Nanobody against a PhoP family regulator from Nocardioides: working through the substitutions

Target, PhoP family transcriptional regulator (the sequence may be one domain of it): MLKVQDVRLDPHERKVWRGDREIRLSRKEFDLLHALMARAGLVVTRAELMEDVWDTTFWTSSKTIDVHLGWLRRKLDDDPRKPRLITTLRGHGLRFETSAETT
Starting binder, a nanobody: QVQLQESGGGLVQAGGSLRLSCAASGSISSILEEDWDRQAPGKQRELVATIILGVEAGYADSVKGRFTISRDNAKNTVYLQMNSLKPEDTAVYYCNADIEDRGGYYYDYWGQGTQVTVSS

A model of the two together, with the target as the first chain:
Amino acid sequence: MLKVQDVRLDPHERKVWRGDREIRLSRKEFDLLHALMARAGLVVTRAELMEDVWDTTFWTSSKTIDVHLGWLRRKLDDDPRKPRLITTLRGHGLRFETSAETT
Amino acid sequence: QVQLQESGGGLVQAGGSLRLSCAASGSISSILEEDWDRQAPGKQRELVATIILGVEAGYADSVKGRFTISRDNAKNTVYLQMNSLKPEDTAVYYCNADIEDRGGYYYDYWGQGTQVTVSS
């Protein structure tokens, strides 16, 4: 069981909660969230995410991450313009924030 | 509701070719990503090929150069062209897709699988 802020993730049951509310995620949304939360507070590069979630390092782009991140943020109620959970660091990667106060 | 249906599996000799199809139907607003996974007996399911927004394709190292994913946007159908087939390609092949339905709900959908058997 991973817990960062009010998000809990069970990797065995593949279940996620925001506070007390269970959130239904697609396979790719779950795997993306799991990869970020396992490394909470650290920048995870797009190459690392492609390898971990899509099992490949030879994609022509990492645009699939942005597609699924957009839906993941909507389901978690995380505003992409003022994110409290997942921050995009342009040119570097993504970070799951350990505190909502870091925006 | 959304449904995925695979077809095109079968028995083929090593070095041969097959083309798998996966037709998506139902209340679809958009399709974001379509994948082919496979699971051989006693092995974990693995991603074989993916196509993102109908244009960007990716492949597992084990199939790169032999398999091609493509789609027909008008039919909401994705294809996996499998050439130079090897006995190690024997598996159940599953299509799955990440789909936004017309009610605004977004989730992944899976077909039931189609058997591909490659004899030596």
């Amino acid at each position: 069981m991973l817990k960062v802020q009010d998000v809990r993730l069970d990797p065995h049951e593949r279940k996620v909660w925001r506070g007390d509310r269970e959130i239904r995620l697609s396979r790719k949304e779950f795997d993306l969230l799991h990869a970020l939360m396992a490394r909470a507070g650290l920048v995870v590069t797009r190459a690392e995410l492609m390898e971990d979630v899509w099992d490949t390092t030879f994609w022509t782009s990492s645009k699939t991450i942005d597609v699924h991140l957009g839906w993941l943020r909507r389901k978690l109620d995380d505003d992409p313009r003022k994110p409290r959970l997942i921050t995009t660091l342009r040119g570097h990667g993504l970070r799951f924030e350990t505190s909502a106060e870091t925006t | 509701q959304v449904q995925l249906q695979e077809s095109g599996g079968g028995l083929v000799q090593a070095g041969g070719s097959l083309r798998l199809s996966c037709a998506a139907s139902g209340s679809i607003s958009s399709i974001l990503e379509e994948d082919w996974d496979r699971q051989a007996p006693g092995k974990q399911r693995e991603l074989v090929a993916t196509i993102i927004l109908g244009v960007e394709a990716g492949y597992a190292d084990s199939v790169k150069g032999r398999f091609t994913i493509s789609r027909d946007n008008a039919k909401n159908t994705v294809y996996l062209q499998m050439n130079s087939l090897k006995p190690e390609d024997t598996a159940v092949y599953y299509c799955n897709a990440d789909i936004e339905d017309r009610g605004g709900y977004y989730y992944d959908y899976w077909g039931q699988g189609t058997q591909v058997t490659v004899s030596s």

PhoP family proteins are bacterial regulators that bind DNA. The site on this one combines target helices (R27 to E29, M50 to W54, K63 to K75) with the loops around R24 to S26 and D55 to S61. It is rich in positive charge, from R24, R27, K28, K63 and K75, with greasy or aromatic patches at V67, W71, W54 and W59. In the starting model, the binder's E33 and D35 (CDR1) paired with the basic residues, CDR2 lay along K63 and T64, and the CDR3 tyrosines covered R24, E29 and W71.

Both the structures and the changes in binding described here are computed, by a model that judges predicted interfaces, and none of it was measured. Each candidate was compared with the current lead, meaning the best design up to that point.

1. The first candidate carried two substitutions, T50I in CDR2 and Y106D in CDR3. T50 had rested against the target's W59. Y106 had covered E29 and W71, hydrogen-bonded to H68, and made a backbone hydrogen bond to K75. The pair came out far behind in the prediction, so the starting design remained the lead. The model could not place either new residue with confidence. A likely factor is that aspartate gives up tyrosine's aromatic surface and puts a negative charge near E29, but the pair leaves T50I's share unknown.

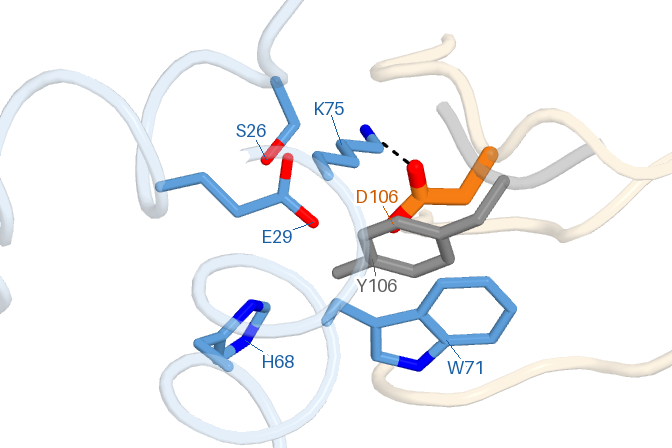
Close-up of Y106D near target residues S26, E29, H68, W71 and K75, with the old side chain in gray, the new one in orange and the target in blue. The close-ups each come from a single predicted structure, whose polar contacts are dashed; the text counts only contacts that most of the models share.

2. Next came G58R, a single substitution in CDR2. G58 had only grazed the target's W59. The candidate came out behind in the prediction and was dropped. R58 did find contacts, lying against M50 and S61 and hydrogen-bonding to the backbone of S61. One plausible reason for the loss is that arginine adds positive charge to a target surface that already has plenty.

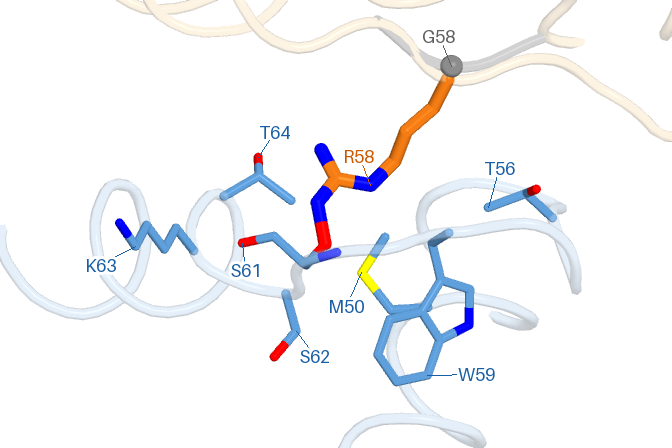
Close-up of G58R, with target residues M50, T56, W59, S61, S62, K63 and T64 drawn.

3. This candidate paired I52L in CDR2 with D98E in CDR3. I52 had touched the target's T64, and D98 had touched H68. The pair outperformed the starting design in silico and became the current lead. L52 now reached K63, T64 and V67, while E98 hydrogen-bonded to S26 and H68. The hydrogen bonds from the binder's E33 and Y106 to H68 were lost. Wider greasy contact and a longer acidic side chain may both have helped, but the pair can't say which mattered more.

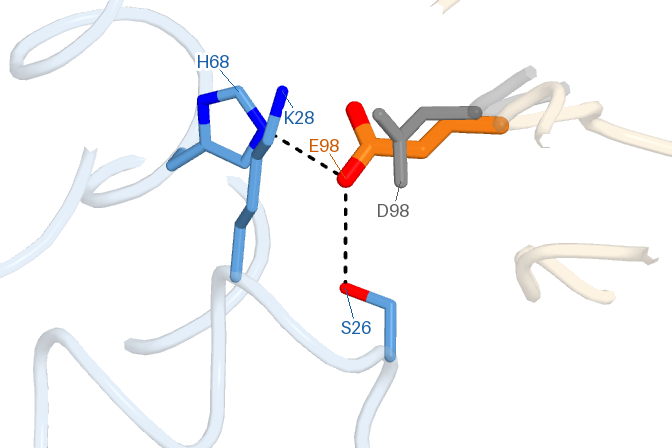
Close-up of D98E beside target residues S26, K28 and H68.

4. E56I and G58D, both in CDR2, were tried together. E56 had hydrogen-bonded to the target's S61, and G58 had barely met F58 and W59. In the prediction the candidate finished level with the current lead, which stayed in place. The binder shifted on the target. I56 now lay against K63 and V67, while D58 hydrogen-bonded to W59, S61 and the backbone of K63. Elsewhere, D35 lost its salt bridge with R27. New contacts may simply have offset lost ones.

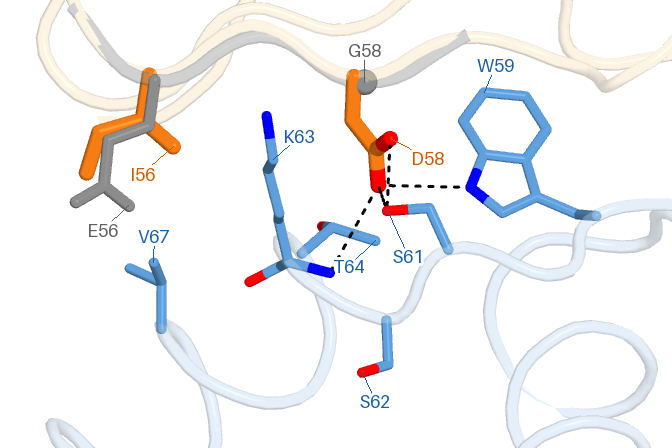
Close-up of E56I and G58D, with the old binder laid onto the new pose and target residues W59, S61, S62, K63, T64 and V67 drawn.

5. Two CDR3 substitutions followed, N96Y and Y106I. N96 had just brushed the target's R27. Y106 now covered E29 and W71 and kept its backbone hydrogen bond to K75. The candidate underperformed the current lead in silico and was not kept. Y96 settled against R27, and I106 held all of the old tyrosine's contacts, so the contact list doesn't explain the drop. Losing the aromatic ring at 106 is one possible reason.

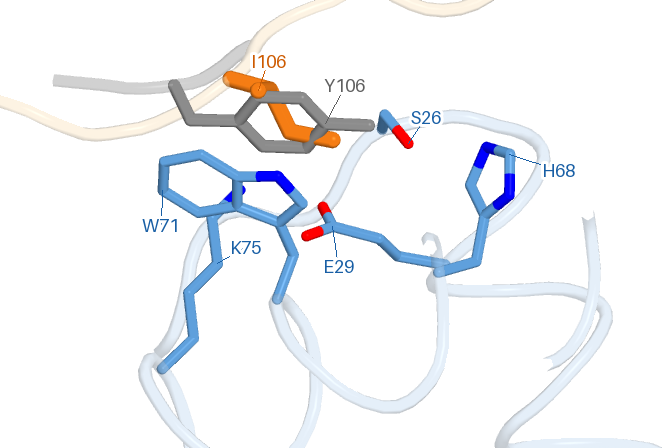
Close-up of Y106I, with target residues S26, E29, H68, W71 and K75 drawn.

6. Here E56Y in CDR2 was combined with Y106S in CDR3. E56 had its hydrogen bond to the target's S61, and Y106 its contacts with E29, W71 and K75. The candidate fell far behind in the prediction, and the lead was unchanged. Neither new residue could be placed with confidence. Serine is much smaller than tyrosine and has no ring to set against W71, which may be part of the story, though this pair alone can't separate the two changes.

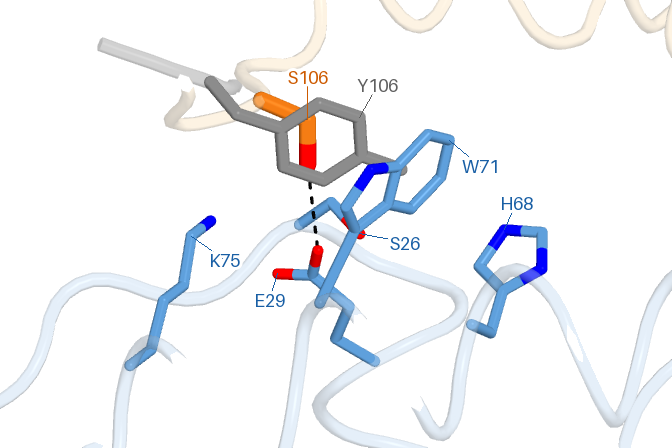
Close-up of Y106S from the candidate that also carried E56Y, with target residues S26, E29, H68, W71 and K75 drawn.

7. G58D returned, this time with Y107E in CDR3. G58 had made only marginal contact with the target's F58 and W59, whereas Y107 had lain against R24, L25 and S26. In silico the candidate underperformed by a wide margin and was set aside. The model gave no trustworthy placement for either residue. Since G58D had been part of a level result earlier, the loss of Y107's aromatic bulk is a reasonable suspect, but it was not tested alone.

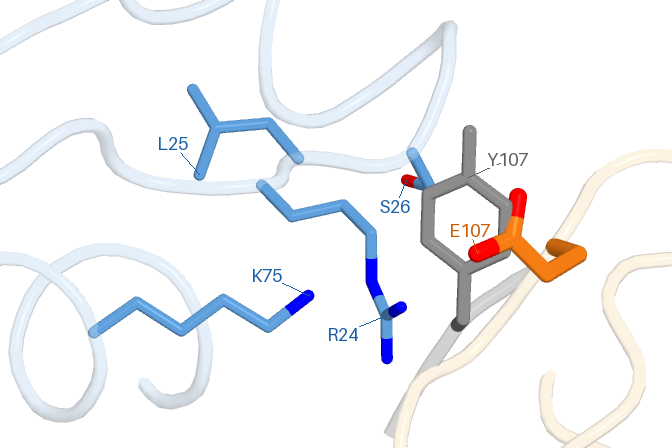
Close-up of Y107E, with target residues R24, L25, S26 and K75 drawn.

8. The next candidate joined G104Y and D108G, both in CDR3. G104 had scarcely met the target's W71. D108 had touched S26 and hydrogen-bonded to the backbone of R27. The result came out far behind in the prediction, and the current lead stood. The model lost confidence in where both residues sat. Glycine has no side chain with which to replace D108's hydrogen bond or its charge near R27, a probable cost, though G104Y may have contributed.

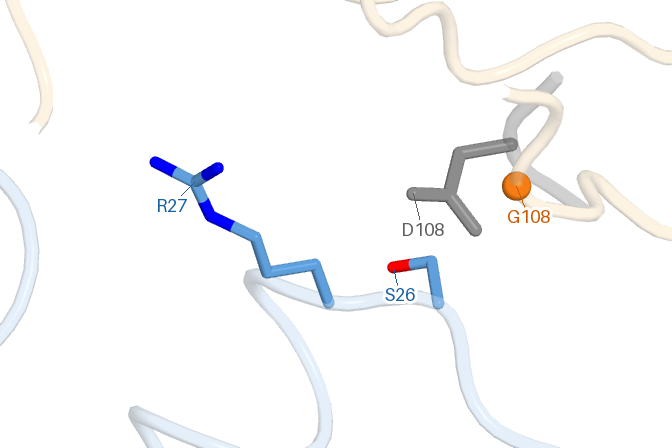
Close-up of D108G beside target residues S26 and R27.

9. A57P in CDR2 was tried with Y107N in CDR3. A57 had lightly touched the target's W59, and Y107 had its contacts with R24, L25 and S26. The pair came out behind in the prediction, and the lead did not change. The binder shifted, and neither new residue kept lasting contact with the target. D35 and D37 both lost their salt bridges with R27, a likely part of the cost. Which substitution caused the shift is unclear.

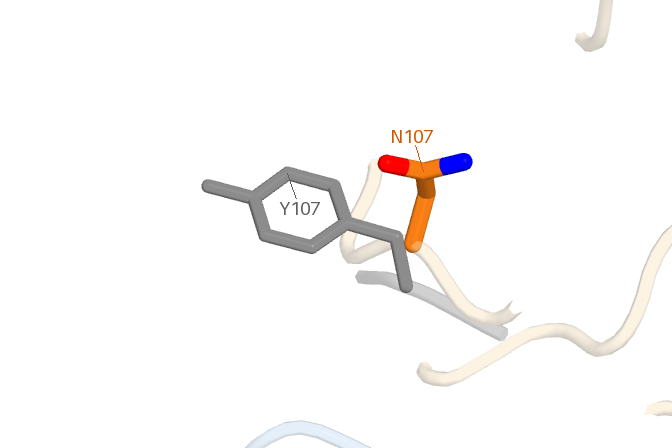
Close-up of Y107N, with the old binder laid onto the new pose and no target residue near enough to be drawn.

10. Y106S now came up on its own. Y106 was still covering the target's E29 and W71, with its backbone hydrogen bond to K75. Alone, the substitution underperformed in silico by a large margin, and the lead was retained. S106 hydrogen-bonded to E29, still touched W71 and kept the backbone bond to K75. What it lacked was tyrosine's size and aromatic ring, the likeliest reason for the drop. The binder's E98 also ended up close to E29, which carries the same charge.

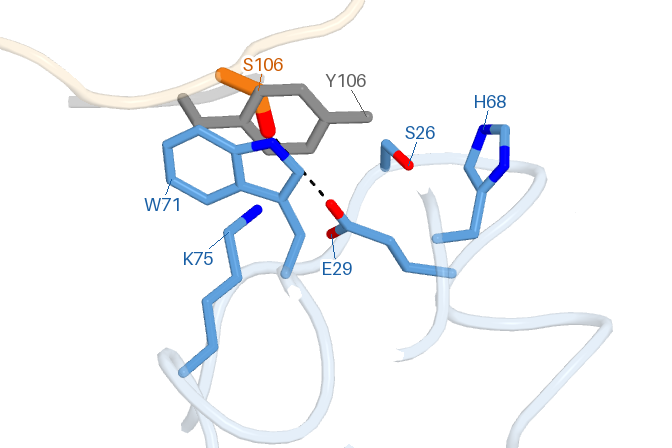
Close-up of Y106S as a single substitution, with target residues S26, E29, H68, W71 and K75 drawn.

11. E33V in CDR1 and L53F in CDR2 were combined. E33 had formed a salt bridge with the target's K28, hydrogen-bonded to W54 and T64, and touched H68. L53 had only skimmed K63. The candidate came out behind in the prediction and was not carried forward. V33 kept just a faint contact with H68, while F53 reached V67. Valine can neither pair with K28 nor hydrogen-bond through its side chain, which probably outweighed anything F53 added.

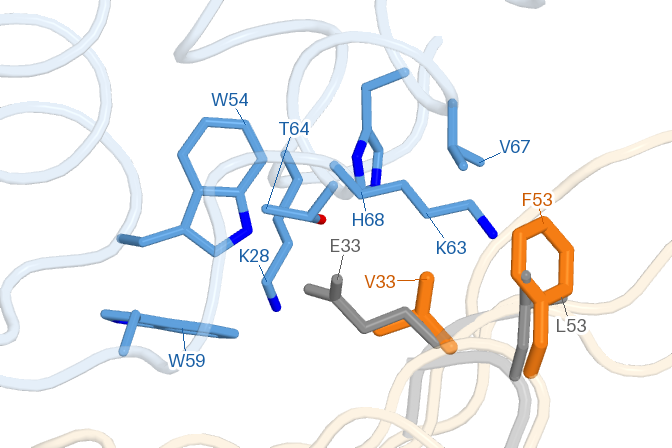
Close-up of E33V and L53F, with target residues K28, W54, W59, K63, T64, V67 and H68 drawn.

12. L32D was a single substitution in CDR1, where L32 had lain against the target's V67. It underperformed the current lead by a large margin in silico and was discarded. D32 left V67 and touched W71 instead. A charged side chain is a poor match for a greasy patch, which is the probable reason.

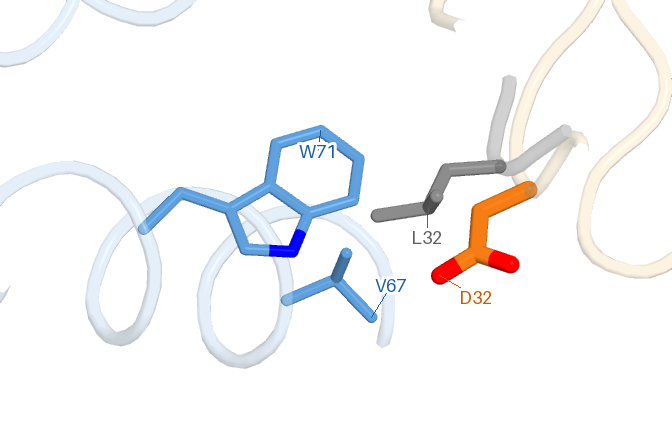
Close-up of L32D beside target residues V67 and W71.

13. L52G tested one of the positions changed in the current lead. L52 had spanned the target's K63, T64 and V67. The candidate came out far behind in the prediction, so leucine stayed. G52 had no dependable placement. With no side chain, glycine cannot supply the greasy surface that leucine offered, and that presumably hurt.

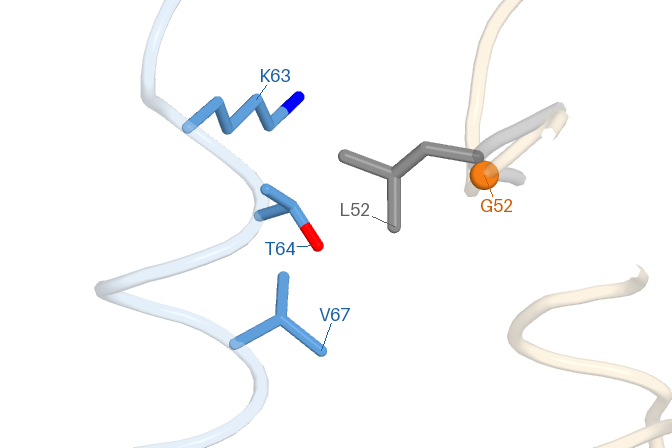
Close-up of L52G, laid onto the earlier design's pose, with target residues K63, T64 and V67 drawn.

14. L53V and G58P, both in CDR2, went in together. L53 had slight contact with the target's K63, and G58 slight contact with F58 and W59. The pair fell far behind in the prediction, leaving the lead as it was. Neither residue was placed with confidence. With so little contact there beforehand, the interface doesn't explain so large a loss, and the two changes can't be told apart.

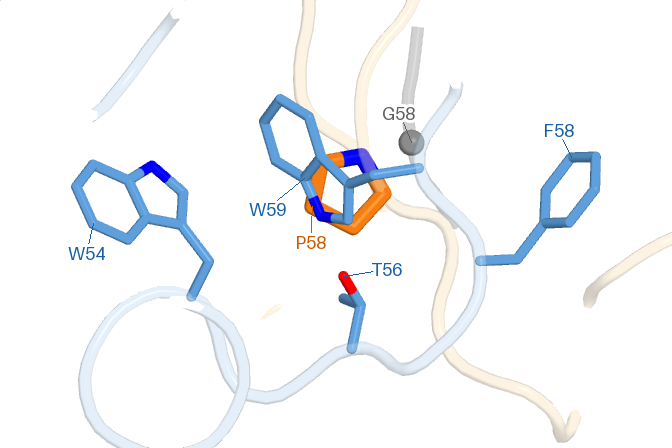
Close-up of G58P, laid onto the earlier design's pose, with target residues W54, T56, F58 and W59 drawn.

15. L52G was repeated alongside Y106W. L52 had its contacts with the target's K63, T64 and V67, and Y106 had E29, W71 and the backbone bond to K75. In silico the candidate underperformed heavily, and the lead held. Neither new residue had a reliable position. L52G had already fallen this far alone, so the result says little about tryptophan at 106.

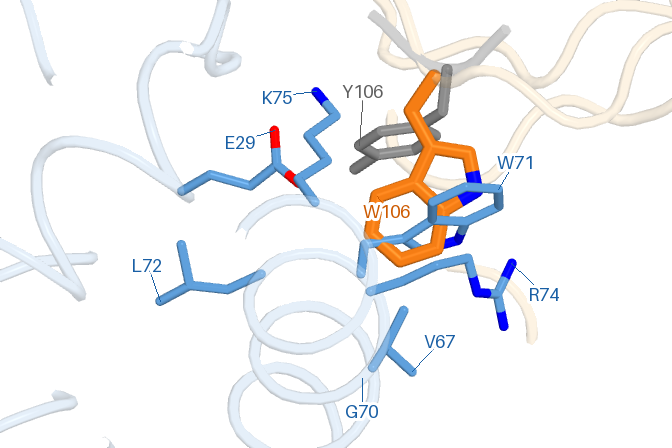
Close-up of Y106W, laid onto the earlier design's pose, with target residues E29, V67, G70, W71, L72, R74 and K75 drawn.

16. L32Y revisited the CDR1 position that had touched the target's V67. It ran even with the current lead in the prediction, and the lead was kept. Y32 touched V67, H68 and W71, but E33 lost its hydrogen bonds to W54 and T64. The wider aromatic contact was perhaps cancelled by the weaker anchoring at E33.

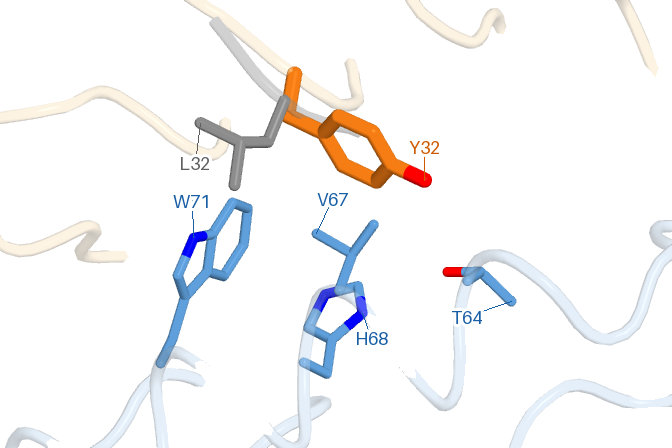
Close-up of L32Y, with target residues T64, V67, H68 and W71 drawn.

17. E33I replaced the CDR1 glutamate that had paired with the target's K28 and hydrogen-bonded to W54 and T64. As a single substitution it came out far behind in the prediction and was rejected. I33 could not be placed with confidence. Isoleucine has neither the charge nor the polar groups of glutamate, the likely reason, and this agrees with the earlier valine result.

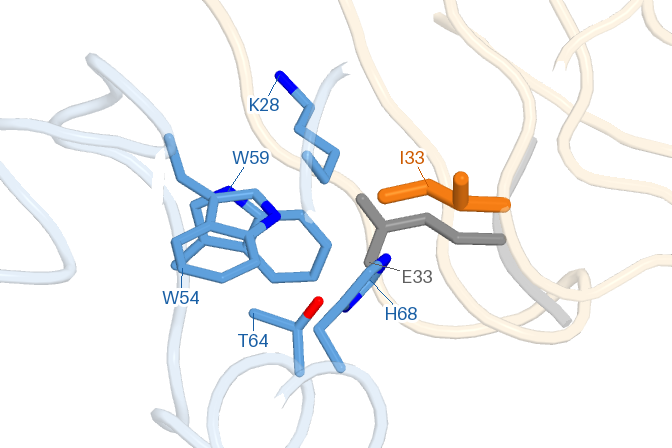
Close-up of E33I, with target residues K28, W54, W59, T64 and H68 drawn.

18. E100M and G104M were made together in CDR3. E100 had lain against the target's W71, and G104 had barely reached it. The pair outperformed the current lead in silico and replaced it. M100 kept the contact with W71, M104 still only grazed it, and E98 gained contact with S26. Methionine is greasy and uncharged, so it may suit the tryptophan better than glutamate did, but the two substitutions were not separated.

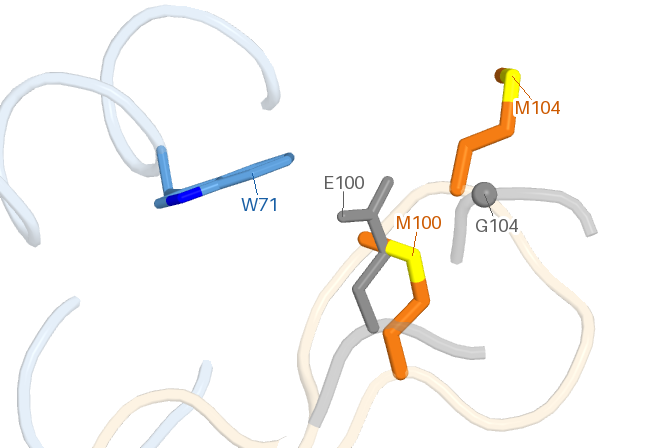
Close-up of E100M and G104M beside target residue W71.

19. G58I returned to the CDR2 position already tried with arginine, aspartate and proline. In the current lead, G58 had no lasting contact with the target. The substitution came out ahead in the prediction and was carried forward. I58 lay against M50, W54, T56 and T64. Its greasy side chain probably suits M50 and W54, and it brings no extra positive charge as arginine did.

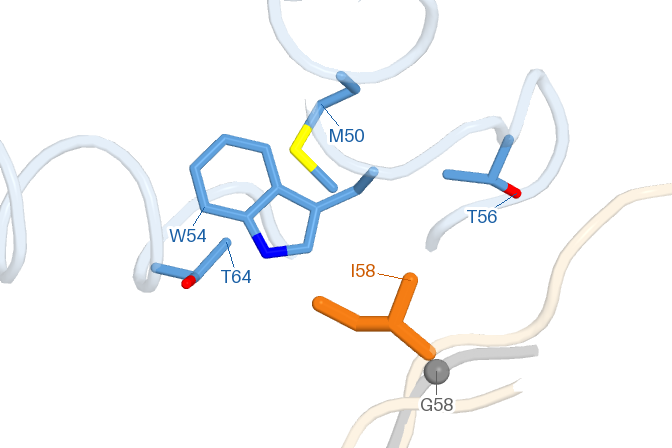
Close-up of G58I, with target residues M50, W54, T56 and T64 drawn.

That last candidate was the best overall. It carries I52L, G58I, D98E, E100M and G104M, and came out far ahead of the starting design in the prediction.

Final binder: QVQLQESGGGLVQAGGSLRLSCAASGSISSILEEDWDRQAPGKQRELVATILLGVEAIYADSVKGRFTISRDNAKNTVYLQMNSLKPEDTAVYYCNAEIMDRGMYYYDYWGQGTQVTVSS

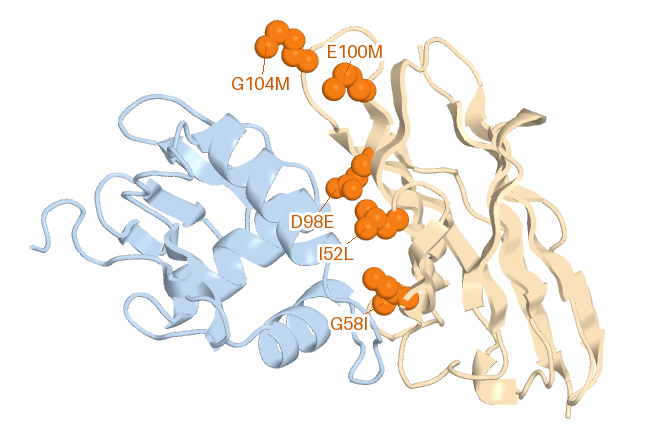
The whole final complex, with the target in pale blue, the binder in pale orange and the side chains that differ from the start as orange spheres.

What this target wants from a binder, as far as the predictions go:

They favor an acid at 33, facing the target's K28, W54 and T64. Isoleucine there fell far behind alone, and valine fell behind in a pair. Position 32 needs a side chain that suits V67: leucine and tyrosine were level, while aspartate did badly.

In CDR2, they favor leucine at 52, against K63, T64 and V67, since removing the side chain was very costly. Position 58 favors greasy isoleucine beside M50 and W54. Arginine there was worse, and aspartate and proline were tried only in pairs, with mixed and poor results respectively.

In CDR3, they favor keeping Y106 over W71, as serine alone fell far behind and no replacement tried there helped. Glutamate at 98 and methionine at 100 and 104 arrived in winning pairs, so their separate shares are unknown. Y107, near R24, and D108, near R27, look worth keeping, but each was changed only alongside something else.

What to avoid is losing the acid at 33, putting a charge against V67, adding positive charge at 58, and shrinking the side chains at 52 and 106. Whether the final design truly binds remains to be tested.